Editing a nanobody against a fungal glutaredoxin domain

The surface this nanobody covers lies on a glutaredoxin domain-containing protein from Mortierellaceae. It takes in the edge of a beta sheet, a neighbouring helix, and loops that include the N-terminal stretch. All structures and effects described here are computed, and none has been confirmed by experiment.

Target sequence: MIDTNRIMVFSKTYCPYSAGAKKLLKSYTNDFKVLEVDLEEDGDNIKKVLTRITNGHSTYPSIFFNGESIGGKDKLQAMEDRAELKSRLESLGVSMVQ

Starting nanobody: QVKLEESGGGLVQAGRSLRLSCAASEHTLSILLLGWFRQAPGKERESVAVIGWFFGDTSYADSVKGRFTISRDNAKKTLYLQMNSLKPEDTAVYYCAARLFGRGRFDSWGQGTQVTVSS

Residues are numbered sequentially along each chain, without an antibody numbering scheme. Each candidate is built on the best design so far, called the reference, and compared with it.

1. With L33E+F101L, the binder is predicted to bind less tightly, so the starting design remains the reference. There, CDR1 Leu33 touches target Thr4 and Asn5, while CDR3 Phe101 sits among target Met8, Phe10, Ile53, Phe64 and Gly67. The candidate has no reliable pose. Either the new charge or the lost ring could be responsible.

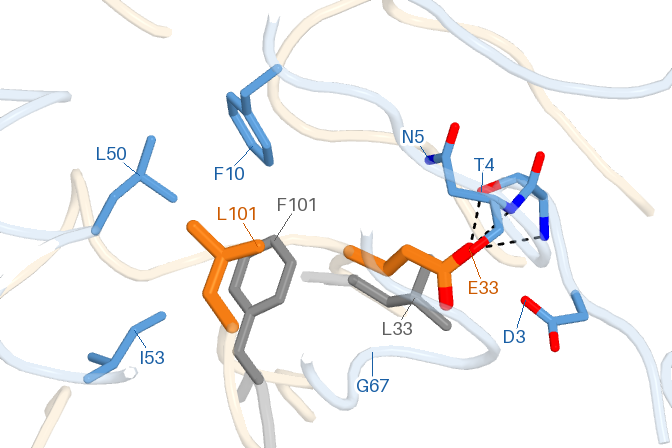
L33E+F101L near target Thr4, Asn5, Phe10 and Ile53, with old side chains in gray, new ones in orange and target residues in blue. These views use one predicted model apiece and draw its polar contacts as dashes; the discussion ignores those that don't recur across predictions.

2. For F101H, the predicted binding outlook is strongly negative, and the edit is dropped. Again the complex cannot be modelled with confidence. Histidine keeps a ring but is smaller and more polar than phenylalanine, which probably suits the greasy pocket around target Phe10 and Phe64 poorly.

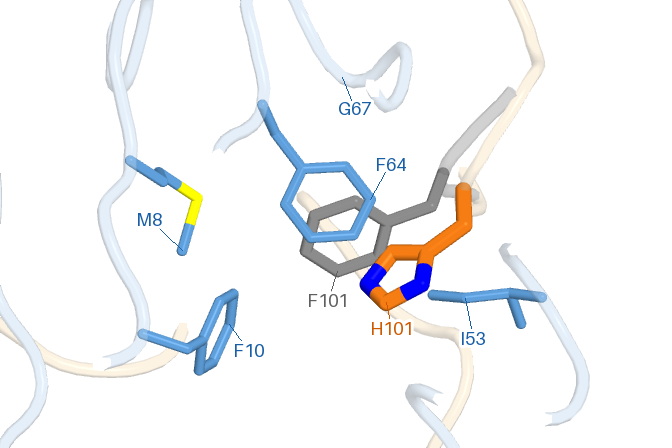
F101H laid onto the earlier design's pose, beside target Met8, Phe10, Ile53, Phe64 and Gly67.

3. As a variant of the reference, F54Y is a stronger predicted binder, and it becomes the new reference. In CDR2, Tyr54 lies against target Met8, Phe10 and Leu35, just as Phe54 does. The ring preserves that hydrophobic fit, but the contacts do not explain why the hydroxyl helps.

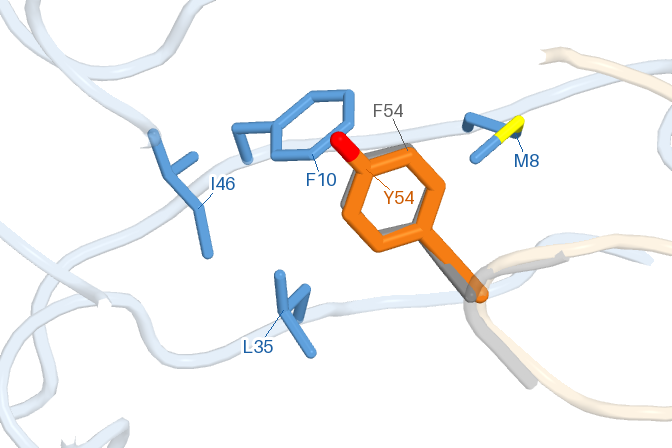
F54Y with target Met8, Phe10, Leu35 and Ile46.

4. The S30E variant, modelled in complex with the target, is seemingly a stronger binder, and the reference now carries F54Y+S30E. In CDR1, Ser30 hydrogen-bonds to Arg52 on the target helix. Glu30 forms a salt bridge with that arginine and also reaches target Ile53, so charge pairing is a plausible source of the gain.

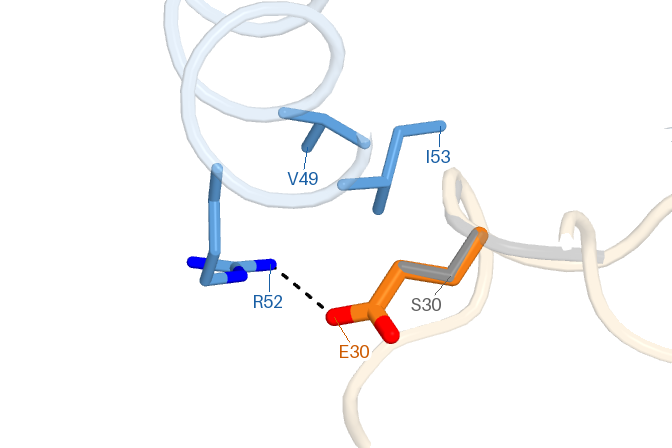
S30E with target Val49, Arg52 and Ile53.

5. If V50L+F101Y is engineered into the binder, the target is expected to find it a much looser partner, and both edits are discarded. CDR2 position 50 touches target Met1 before and after. Tyr101 keeps the hydrophobic neighbours of Phe101 but loses target Gly67, as does binder Leu32. A hydroxyl may fit this pocket badly, though V50L could share the blame.

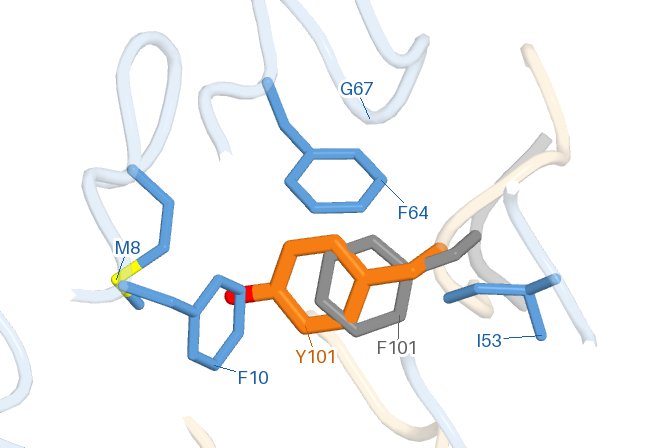
F101Y with target Met8, Phe10, Ile53, Phe64 and Gly67.

6. With L32G, the binder is predicted to bind far less tightly, and the reference stands. CDR1 Leu32 rests against target Gly67, whereas glycine makes no lasting contact. Binder Leu29, Glu30 and Tyr54 also lose target Val49, Ile53 and Phe10, respectively. Removing the side chain may both leave a gap and loosen the loop.

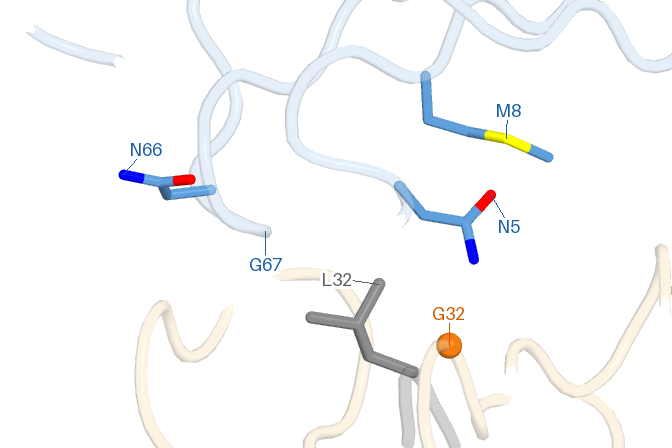
L32G with target Asn5, Met8, Asn66 and Gly67.

7. The computed binding outlook for F55Y is strongly negative, so Phe55 stays. This CDR2 ring lies across target Met8, Lys33, Val34 and Leu35, but Tyr55 retains only Lys33. The hydroxyl probably displaces the ring from the sheet. The substitution that helps at position 54 thus does not transfer to its neighbour.

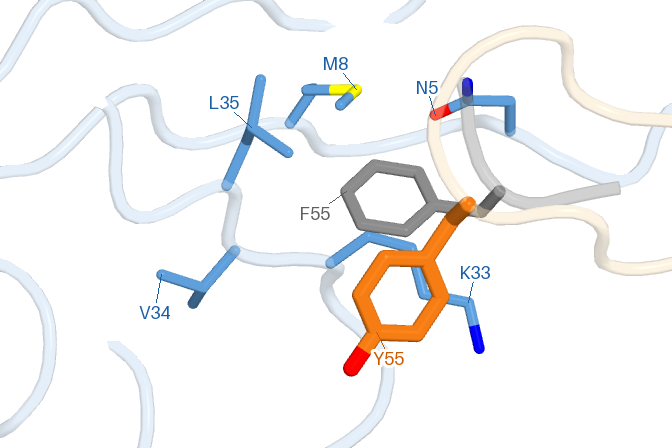
F55Y with target Met8, Lys33, Val34 and Leu35.

8. Against the reference, E30W+R99Y is a much weaker predicted binder and is set aside. Binder Glu30 pairs with target Arg52, while CDR3 Arg99 forms a salt bridge with target Asp3 and hydrogen-bonds to target Asn66. Aromatic rings cannot reproduce these charge pairs, which may be why no dependable pose emerges. The cost of each edit alone is unknown.

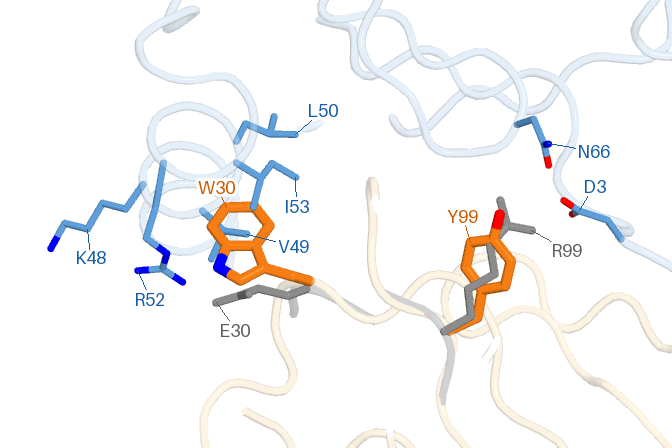
E30W+R99Y laid onto the earlier design's pose, near target Asp3, Arg52, Ile53 and Asn66.

9. The L29S variant, modelled with the target, is seemingly a weaker binder and is not kept. CDR1 Leu29 covers Asn45, Ile46 and Val49 on the target helix. Serine keeps Val49 and adds a hydrogen bond to target Arg52, but this apparently cannot replace the broader nonpolar contact.

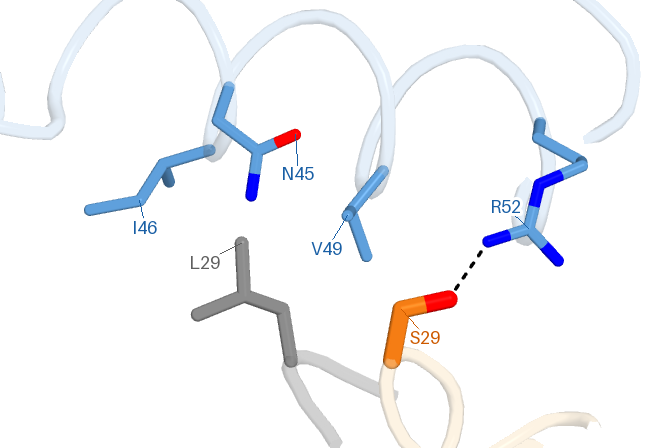
L29S with target Asn45, Ile46, Val49 and Arg52.

10. If L32Q is introduced, the target is expected to find the binder a looser partner, so the reference is unchanged. Gln32 trades leucine's contact with target Gly67 for a hydrogen bond to the backbone of target Asn5, and binder Arg99 loses a hydrogen bond to target Asn66. Together with L32G, this suggests that position 32 prefers nonpolar bulk.

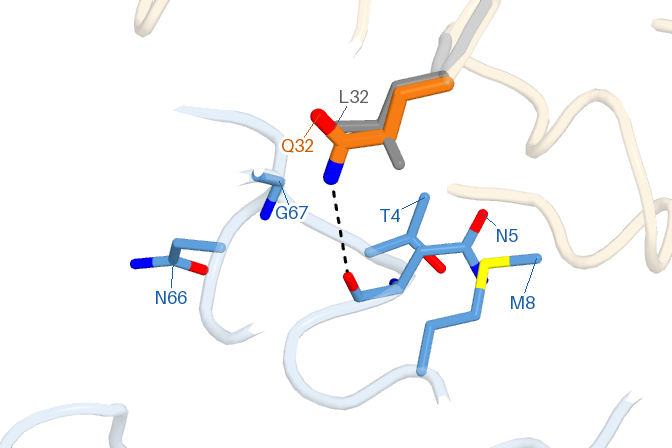
L32Q with target Asn5, Met8, Asn66 and Gly67.

11. With L33Q, the modelled binder appears to hold the target less tightly, and Leu33 stays. The leucine touches target Asn5, whereas glutamine hydrogen-bonds to target Thr4. A polar group must shed water to enter an interface, and the new bond may not repay that cost.

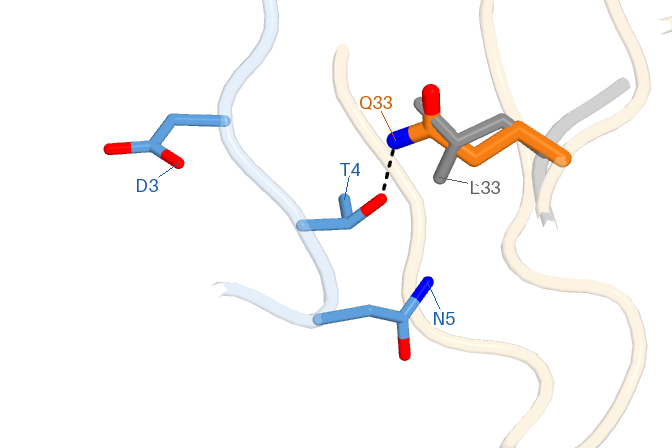
L33Q with target Asp3, Thr4 and Asn5.

12. For G102R, the predicted binding outlook is negative, and the edit is dropped. CDR3 Gly102 makes a backbone-to-backbone hydrogen bond with target Gly67. Arginine keeps it, touches target Ile53 and hydrogen-bonds to that residue's backbone, while binder Leu32 loses target Gly67. The added contacts bring no net benefit.

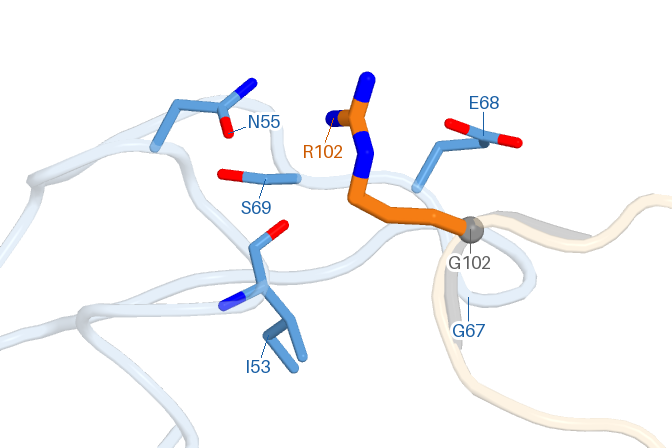
G102R with target Ile53, Asn55, Gly67 and Glu68.

13. As a variant of the reference, G102L is a weaker predicted binder, so Gly102 remains. Leucine preserves the backbone bond to target Gly67 and adds contacts with target Ile53, Glu68 and Ser69. Since both a charged and a nonpolar side chain fare worse, the loop may need glycine's backbone freedom, although the contacts do not establish this.

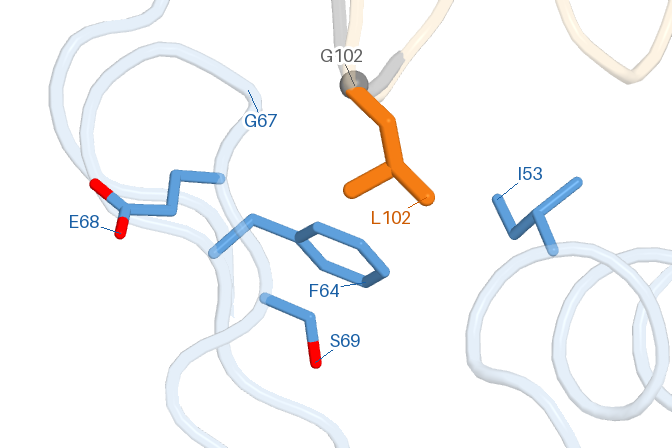
G102L with target Ile53, Gly67, Glu68 and Ser69.

14. The T28M+L32F variant, modelled in complex with the target, is seemingly a much stronger binder, and both edits join the reference. CDR1 position 28 has no persistent target contact as either residue. Phe32 extends leucine's contact with target Gly67 to Arg6, Met8 and Asn66, and binder Leu33 now meets Arg6 too, although binder Glu30 loses target Ile53. The ring plausibly fills this space better, but neither edit is tested alone.

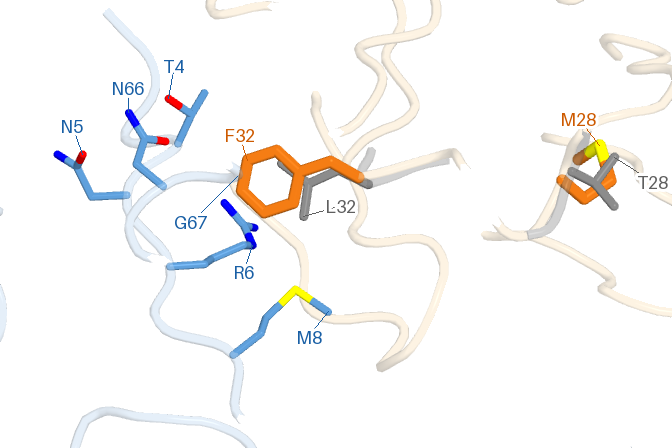
T28M+L32F with target Arg6, Met8, Asn66 and Gly67.

15. If F32L+F55L is built into the binder, the target is expected to find it a looser partner, and both phenylalanines stay. Leu32 gives up the ring's broad contact and only grazes target Gly67. Leu55 keeps target Met8, Lys33 and Leu35 but loses Val34, and binder Asp57 loses some of its hold on target Arg6. Smaller side chains probably cover the surface less well, though the two effects cannot be separated.

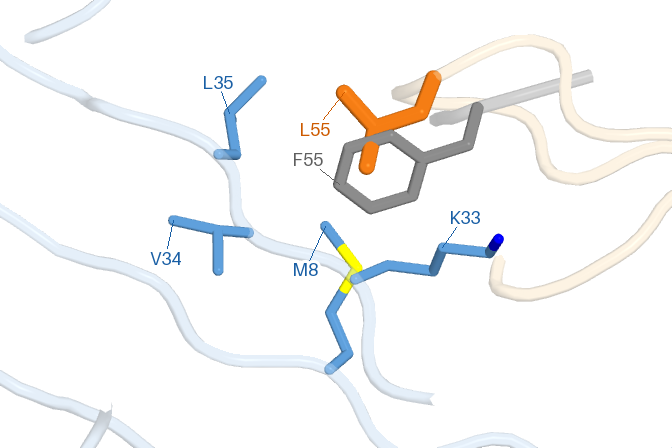
F55L with target Met8, Lys33, Val34 and Leu35.

16. With D57Y+R99K, the binder is predicted to bind far less tightly, and the reference stands. CDR2 Asp57 has a salt bridge and a backbone hydrogen bond with target Arg6, whereas Tyr57 merely touches target Thr4. Binder Arg99 hydrogen-bonds to target Thr4 and Asn66, but lysine scarcely reaches Asn66. Binder Ser59 also loses its bonds to target Asp3 and Arg6. The pair seems to dismantle a polar network, even though position 99 stays positive.

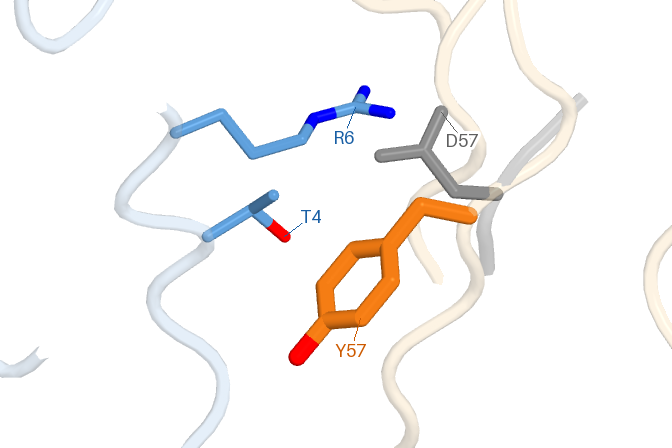
D57Y with target Thr4 and Arg6.

The best design overall is candidate 14, which carries T28M+S30E+L32F+F54Y. It has a confidently modelled interface and is predicted to bind much more tightly than the starting nanobody.

Final nanobody: QVKLEESGGGLVQAGRSLRLSCAASEHMLEIFLLGWFRQAPGKERESVAVIGWYFGDTSYADSVKGRFTISRDNAKKTLYLQMNSLKPEDTAVYYCAARLFGRGRFDSWGQGTQVTVSS

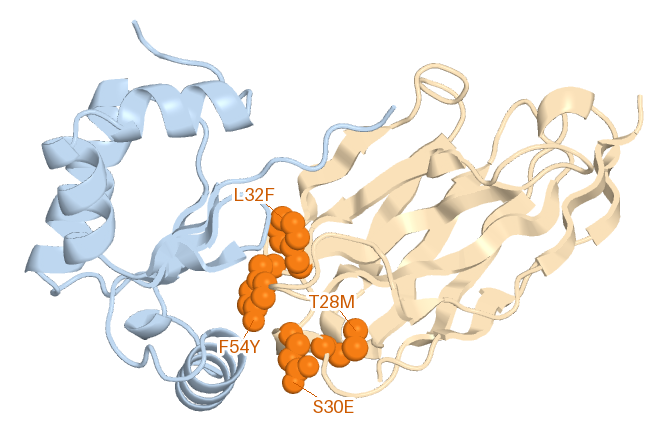
The final complex, with the target in pale blue, the binder in pale orange and side chains that differ from the start as orange spheres.

For this target, the predictions favor aromatic rings around its Met8 and Phe10: phenylalanine at binder positions 32, 55 and 101, and tyrosine at 54. They favor leucine at binder position 29 against the helix and at 33 against the N-terminal loop. Around this core, they favor binder Glu30 facing target Arg52, binder Asp57 facing target Arg6, and binder Arg99 bonding to target Thr4 and Asn66, though positions 57 and 99 are tested only in paired edits. Binder Gly102 is best left to its backbone bond with target Gly67.

The predictions disfavor polar replacements at binder positions 29, 32, 33 and 101, loss of bulk at 32, a hydroxyl on the ring at 55, and large side chains at 102. On this surface, an extra hydrogen bond does not appear to make up for lost hydrophobic fit.